# Reading a minibinder interface on a MYND-type domain-containing protein

The surface this binder covers has three main parts: an exposed strand edge, a helix rich in charged side chains, and a loop that mixes hydrophobic and acidic residues. It belongs to a MYND-type domain-containing protein from Agaricales.

Target sequence: MILTCYYCNKSLPKDQLKRCARCLLVTYCSKECQAKSWKASHKFNCNIHPFNASPSKPGELASEAERPAKHSPEWNERELDRSLSRWLELWRSSFCTWTTIALDLANHPADRVMTHCMRLVVEPRESEHDHAKDYQIINAAVVTIASIETKFPELDVYIDPTDFTRFRFVVVLQIEGEVRRVRLVQWNDLNAEKWRKISKDSSAELASDWVQVLTFGVENMSPQEVEGKLGRKKSV

Starting minibinder, 78 residues: MKKELKIIAEDILEFYQKFYKIRYVKPILDKKGEISGFEISFDPEKDNKKYSIDSSLVIKIRLTPKGIFTILENYKKN

Co-folded model of the target and the binder:
Amino acid sequence: MILTCYYCNKSLPKDQLKRCARCLLVTYCSKECQAKSWKASHKFNCNIHPFNASPSKPGELASEAERPAKHSPEWNERELDRSLSRWLELWRSSFCTWTTIALDLANHPADRVMTHCMRLVVEPRESEHDHAKDYQIINAAVVTIASIETKFPELDVYIDPTDFTRFRFVVVLQIEGEVRRVRLVQWNDLNAEKWRKISKDSSAELASDWVQVLTFGVENMSPQEVEGKLGRKKSV
Amino acid sequence: MKKELKIIAEDILEFYQKFYKIRYVKPILDKKGEISGFEISFDPEKDNKKYSIDSSLVIKIRLTPKGIFTILENYKKN
Repeated sequence: MILTCYYCNKSLPKDQLKRCARCLLVTYCSKECQAKSWKASHKFNCNIHPFNASPSKPGELASEAERPAKHSPEWNERELDRSLSRWLELWRSSFCTWTTIALDLANHPADRVMTHCMRLVVEPRESEHDHAKDYQIINAAVVTIASIETKFPELDVYIDPTDFTRFRFVVVLQIEGEVRRVRLVQWNDLNAEKWRKISKDSSAELASDWVQVLTFGVENMSPQEVEGKLGRKKSV
Repeated sequence: MKKELKIIAEDILEFYQKFYKIRYVKPILDKKGEISGFEISFDPEKDNKKYSIDSSLVIKIRLTPKGIFTILENYKKN
């Protein structure tokens, strides 16, 4: 496995790199790079890794004693977060792209991105062979960000009133009607003005079936195939 | 609660450092001064041909009475 020196960006085999003993998060090609990194920046952001807060020998008590038993209730909760993160990253590009379409920017004020977002409600699905199928969309809508803030005030959403390129979507994981996890994703799309300038009719047509395309796509297609369907609709 | 949060932060770090270079991990404290979350910052991996990522990522994990809430924020330089 090839890893990168945190200071000089040199890529080396894993066995030729030295890991920071304090945080265990960064690797260096030499003691010189580690010392330079420490003086320059890392001493200000090197937090004791949560897994090493209790001083213990690696691979003995701390790491194993703190891991939940496989299939325990705690392990199942941890598996839920891992599977949701994995699923979300497989779909993130598609969901970012379809958020742009779903917002129908050419037919709305320029501040649409500051007031509205795409909301996906998802539930777990049995899938042993394809992590892109671990969840299914049971509800999808464009909603106000205010409604998300009201329902989930702990998200502490920040909206820069000068940033007209910042988009958001929310994934709400439900199990038997109970909210278990919420993922807010936000990013900048520097092509936002292109979407505002297409014809109003083209924008509305692209948006007209976004719920059905995305819901069916997540259930039956790959992330690349769903994003490719948008590419075919993008001809202006 | 601390144990769950620590495990989830570890899983996020393990997953995302495959695509990004870790910049910092910063605890978020509650009113009592106890850890209630983490802010984890990542820089893009410039030389990673396999994962052509050109934006940084900040992940904020918050432990709340209603569960664990996560914010993922991508930023492009300039």

At the start, the binder's fourth strand pairs with the target's strand through backbone hydrogen bonds to V182, L184 and Q186. Binder F69 and I71 rest against the target loop around L155. In the binder's first helix, D11 forms salt bridges with target R78 and R82.

All structures and outcomes here are computed, so experiments might show different effects on binding. Each candidate is made from the best design so far and compared with it, and every change is in the binder.

## 1. D47→N + R62→Y

What happens when a loop and the third strand each give up a charge?

Prediction: Computed binding goes up. Binder position 47 has no lasting target contact in either form, and Y62, like the arginine before it, only grazes target E154 and D156. The binder shifts, and its D11 stops packing against target R78. These contacts do not explain the gain or single out either change. Both are carried forward.

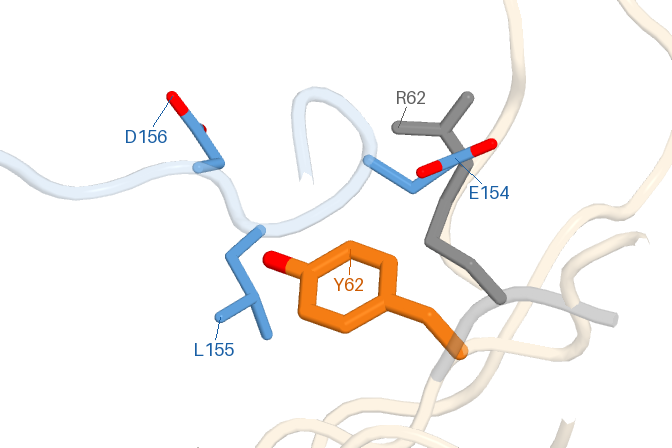
R62→Y near target E154, L155 and D156, with the old side chain gray, the new one orange and target residues blue. Only one of the repeated predictions is pictured each time, with dashes for its possible hydrogen bonds; a bond that most other predictions lack is treated as absent in the text.

## 2. F15→S + P27→Y

How does a serine in the first helix fare alongside a tyrosine in the first strand?

Prediction: This candidate comes out behind. Binder F15 lies against S85, R86 and E89 of the target helix, whereas serine only hydrogen-bonds to the backbone of target R82. The binder moves, and its Y20 replaces Y16 as a hydrogen-bond partner of target E89. Lost aromatic packing is a plausible cause, though replacing proline 27, away from the interface, could also matter. Neither change is kept.

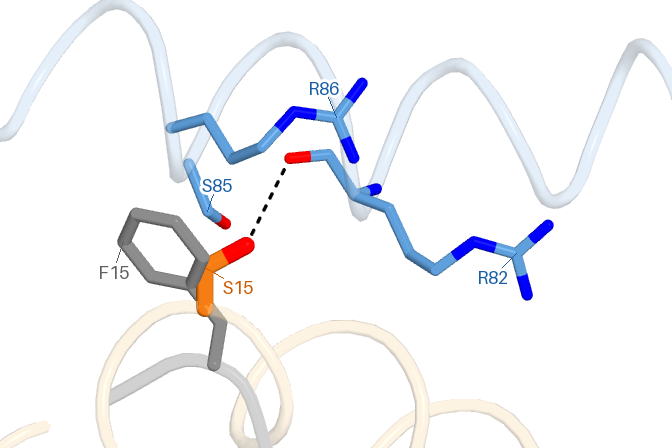
F15→S near target R82, S85 and R86, with the old binder overlaid on the new pose.

## 3. T70→I

Does it matter if a fourth-strand threonine becomes fully hydrophobic?

Prediction: Predicted affinity falls. Both residues make backbone hydrogen bonds to target V182 and L184 and lean on R183. The binder shifts, however, and its L72 loses contact with that arginine. Isoleucine suits strands well, but its extra bulk may fit this spot less comfortably. T70 stays.

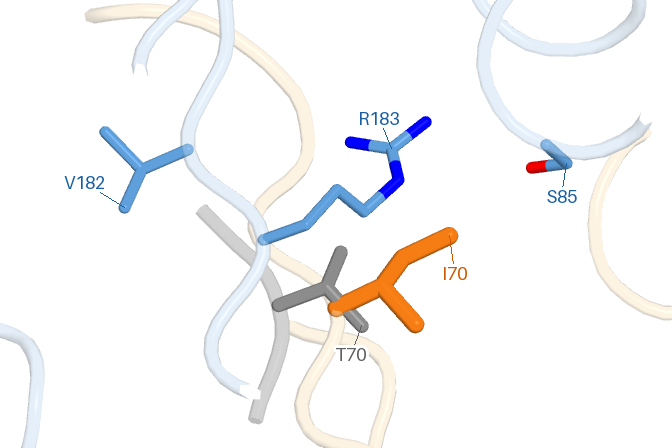
T70→I beside target S85, V182 and R183.

## 4. E45→D

What follows from shortening an acidic loop side chain by one carbon?

Prediction: Computed binding goes up sharply. Neither residue holds a contact with the target. Elsewhere, binder I71 now meets target D156, and the backbone of binder K76 hydrogen-bonds to target N188. The effect seems indirect, perhaps through how the loop settles the fold. D45 is carried forward.

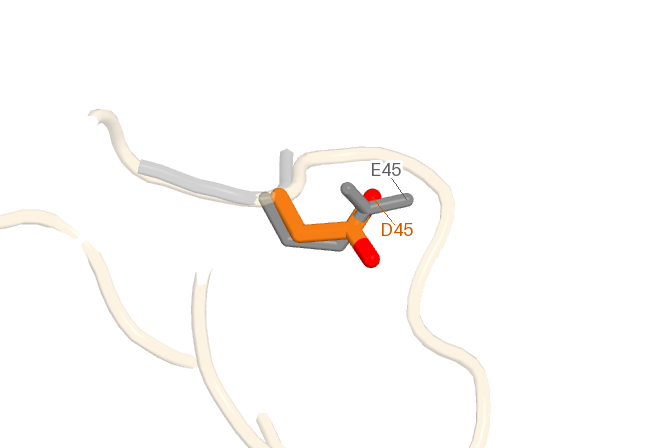
E45→D, with no target residue near enough to draw.

## 5. F15→M + N74→V

What if the first helix takes a methionine and the fourth strand a valine?

Prediction: The pair is expected to hurt binding badly. M15 still touches target S85 and R86 but no longer E89. V74 keeps the backbone pairing with target Q186 and rests against R92, yet the hydrogen bonds to R92 and R166 and the contact with W187 disappear. Farther along the shifted strand, binder I68 unpairs from target R180. Valine's lack of a polar group may matter, though the changes are not tested separately. Both are dropped.

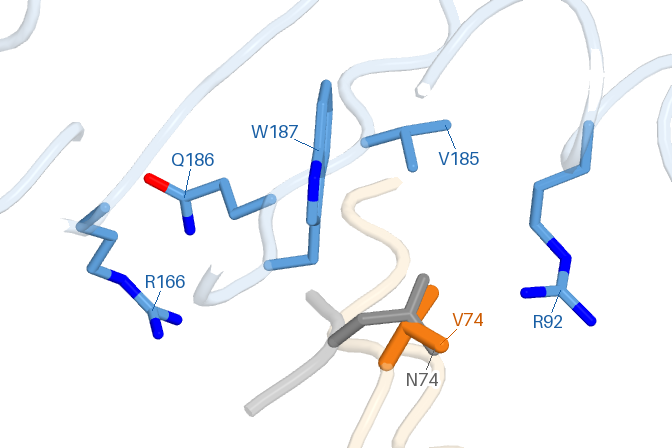
N74→V among target R92, R166, V185, Q186 and W187.

## 6. T64→A

How does the complex respond to a smaller residue in the loop before the fourth strand?

Prediction: Predicted affinity rises. Alanine retains threonine's contact with target E154, while binder P65 gains a contact with E154 and binder K66 one with target F152. The smaller side chain probably lets the two loops sit closer. A64 joins the best design so far.

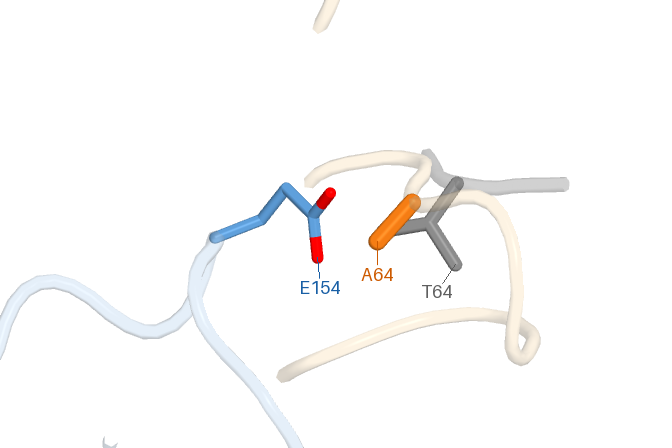
T64→A beside target E154, with the old binder overlaid on the new pose.

## 7. K66→Y

In the same loop, what does an aromatic ring do in place of lysine?

Prediction: It is predicted to destabilize the complex greatly. K66 hydrogen-bonds to the backbone of target K151 and touches F152. Tyrosine trades that bond for one to target E154 and adds contacts with V179, R180 and V182. But the binder moves: its I68 loses backbone pairing with target V182 and contact with R181, and its F69 leaves target F152. The ring appears to win contacts at its neighbors' expense. K66 stays.

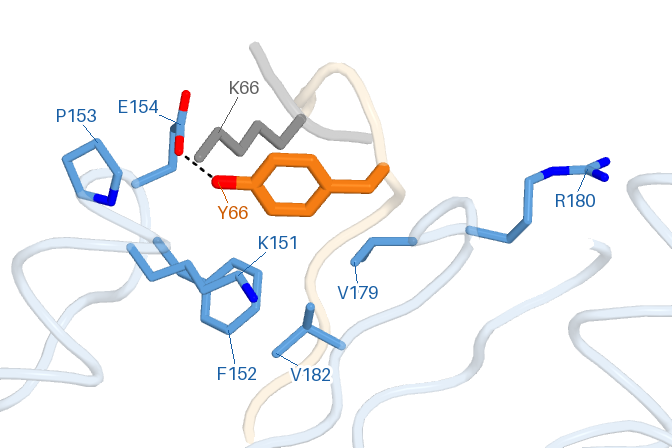
K66→Y near target K151, F152, E154, V179, R180 and V182, with the old binder overlaid on the new pose.

## 8. I22→T

Suppose a first-strand isoleucine becomes smaller and more polar: what then?

Prediction: Computed binding goes down steeply. Binder I22 touches target L25, and threonine does not hold that contact. Binder I71 and L72 also lose their packing against target D156 and R183, respectively. A hydrophobic side chain here may both cover the leucine and steady the fold. I22 is retained.

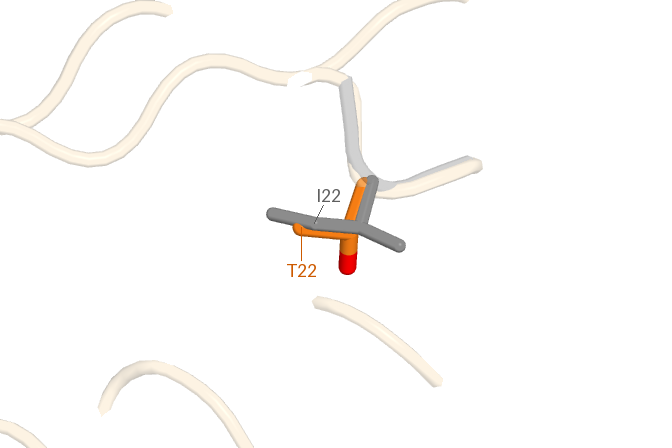
I22→T, with the old binder overlaid on the new pose and no target residue near enough to draw.

## 9. F69→Y + N74→D

What comes of adding a hydroxyl and a negative charge to the fourth strand?

Prediction: Predicted affinity is about unchanged. Y69 covers the same target residues as phenylalanine: F152, E154, L155 and V182. D74 turns the hydrogen bond with target R92 into a salt bridge and preserves its other contacts. As the binder shifts, its K66 leaves target K151 and F152 for a salt bridge with E178. Both changes may be tolerated, or their effects may cancel. Neither is adopted.

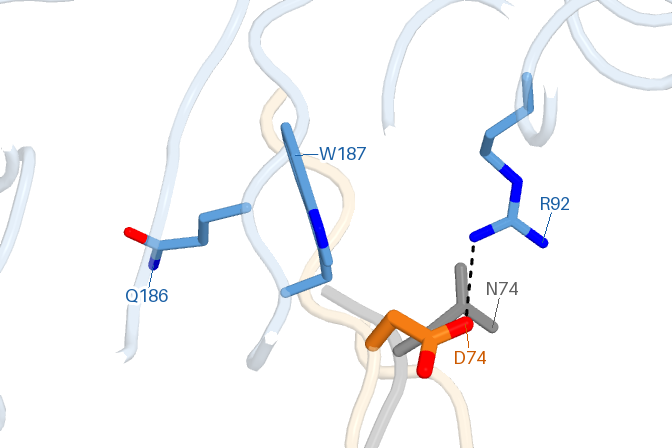
N74→D near target R92, Q186 and W187, with the old binder overlaid on the new pose.

## 10. N74→K

And what about a positive charge at position 74?

Prediction: This candidate comes out far behind. Asparagine engages target R92, R166, Q186 and W187, but with lysine the binder cannot be placed reliably, so there are no new contacts to read. A long, positive side chain may be repelled by the two arginines. A preference for a short hydrogen-bond acceptor would also fit the valine and aspartate candidates. N74 stays.

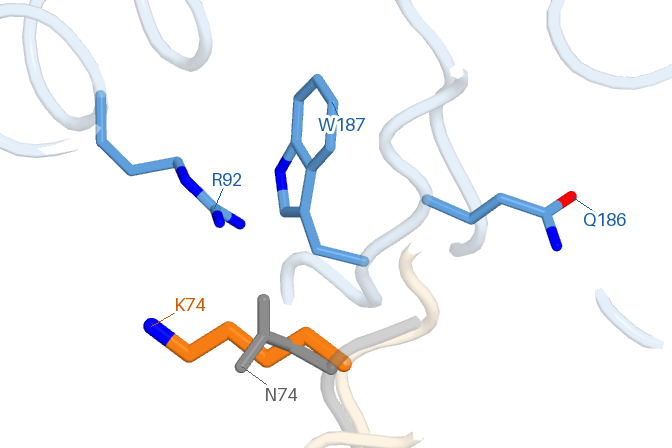
N74→K near target R92, Q186 and W187, with the candidate overlaid on the earlier design's pose.

## 11. I12→L + Y24→S

What happens if a first-helix side chain is rebranched and the first strand loses a ring?

Prediction: Together they are expected to help binding. Binder residue 12 only brushes target S85 and R183 before and after, and residue 24 has no persistent target contact in either form. Binder L72 loses its contact with target V185, so the contacts leave the gain unexplained. Both changes are carried forward.

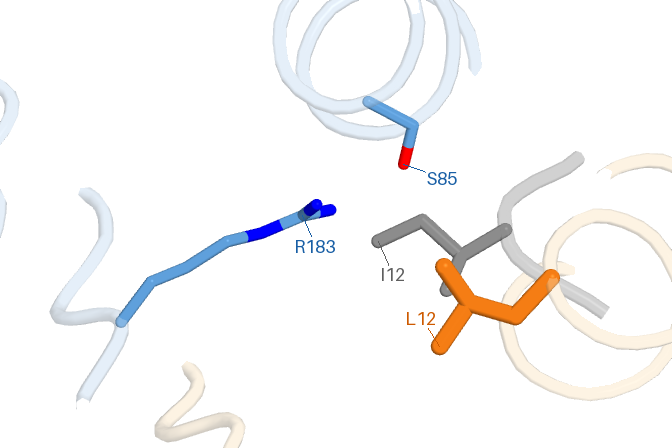
I12→L near target S85 and R183.

## 12. E14→Q + L72→F

How does a neutral amide in the first helix combine with a ring on the fourth strand?

Prediction: Predicted affinity falls a long way. Binder position 14 remains off the interface. F72 keeps leucine's backbone bonds to target L184 and Q186 and its contact with R183, and also reaches L88 and V185. Yet the binder shifts, and its Y62, E73 and Y75 lose interactions with target D156, R166 and N188, respectively. The ring may be too bulky, though its effect is not isolated. Neither change is kept.

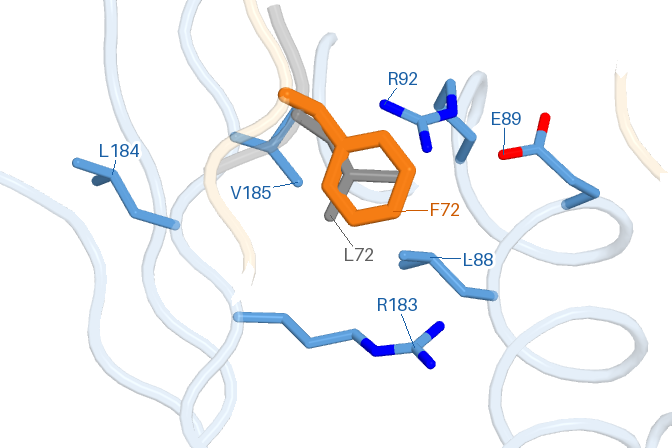
L72→F among target L88, E89, R92, R183, L184 and V185.

## 13. L72→Y + N78→H

What about tyrosine at 72, with histidine as the binder's last residue?

Prediction: The pair is predicted to destabilize the complex strongly. Y72 also reaches target L88 and V185, and it hydrogen-bonds to R183. H78 loses asparagine's faint contact with target L190, while binder F15 and Y75 part from target S85 and N188, respectively. Crowding at 72 would fit both aromatic candidates, but each carries a second change. The binder keeps L72 and N78.

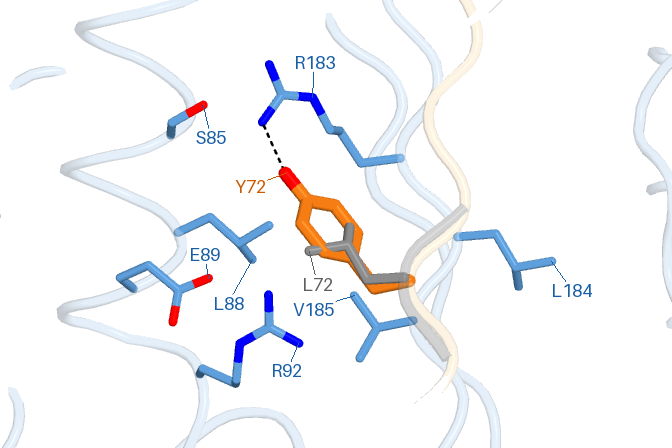
L72→Y near target L88, R183 and V185, with the old binder overlaid on the new pose.

## 14. I7→W + V25→N

Where do a large ring in the first helix and an amide in the first strand lead?

Prediction: Computed binding goes down markedly. Binder I7 rests on target R78, whereas tryptophan meets target E74. Binder N25 still touches target L25, but offers a polar group to a hydrophobic partner. The binder moves, losing the salt bridge from its K60 to target D156 and the hydrogen bonds from its Y62 to the target backbone at E154 and D156. Either change could be responsible, and both are dropped.

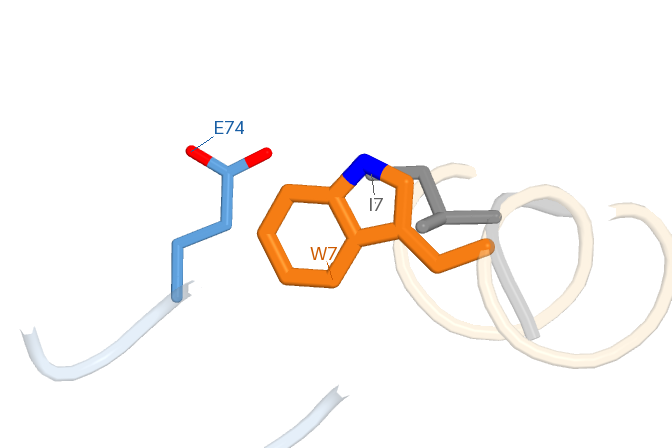
I7→W beside target E74, with the old binder overlaid on the new pose.

## 15. P65→Q

What if glutamine replaces the proline in the loop before the fourth strand?

Prediction: The change is expected to hurt binding severely. Binder P65 sits against target E154, and with glutamine no dependable binding arrangement emerges. Proline restricts the backbone, so it may hold the turn that positions the fourth strand. P65 stays.

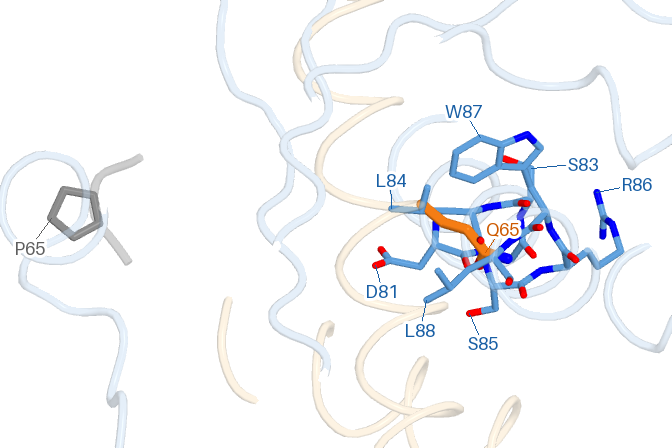
P65→Q with target residues D81 through L88, the candidate overlaid on the earlier design's pose.

## What does this target want from a binder?

The best design overall is candidate 11, which comes out far ahead of the start in the prediction. It carries I12→L + Y24→S + E45→D + D47→N + R62→Y + T64→A, and its interface is modelled with confidence.

Final sequence: MKKELKIIAEDLLEFYQKFYKIRSVKPILDKKGEISGFEISFDPDKNNKKYSIDSSLVIKIYLAPKGIFTILENYKKN

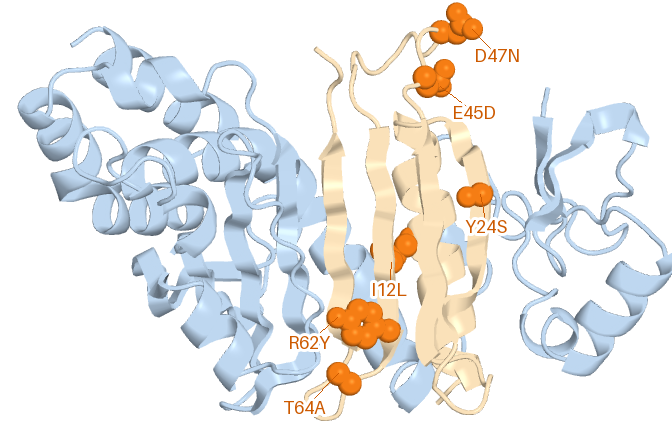
The final complex, with the target pale blue, the binder pale orange and side chains that differ from the start as orange spheres.

The predictions favor a binder strand, from I68 to N74, paired with the target backbone from R180 to Q186. Along it they favor an aromatic residue at 69 and a hydrophobic one at 71 against target L155, threonine at 70, leucine at 72, and a short hydrogen-bond acceptor at 74 facing target R92.

Beside that strand, the binder's A64, P65 and K66 form a compact turn by the target loop, whose acidic D156 is met by binder K60 and Y62. On the target helix, binder I7 and F15 supply hydrophobic packing, and acidic D11 pairs with target R78 and R82. Hydrophobic binder residues at 22 and 25 appear to suit target L25.

The predictions disfavor lysine at binder position 74, tyrosine at 66, glutamine at 65, isoleucine at 70, threonine at 22 and, less certainly, rings at 72. Added contacts count for little when established ones are lost, and the changes that are favored sit at the rim of the interface or away from it, leaving the paired strand intact.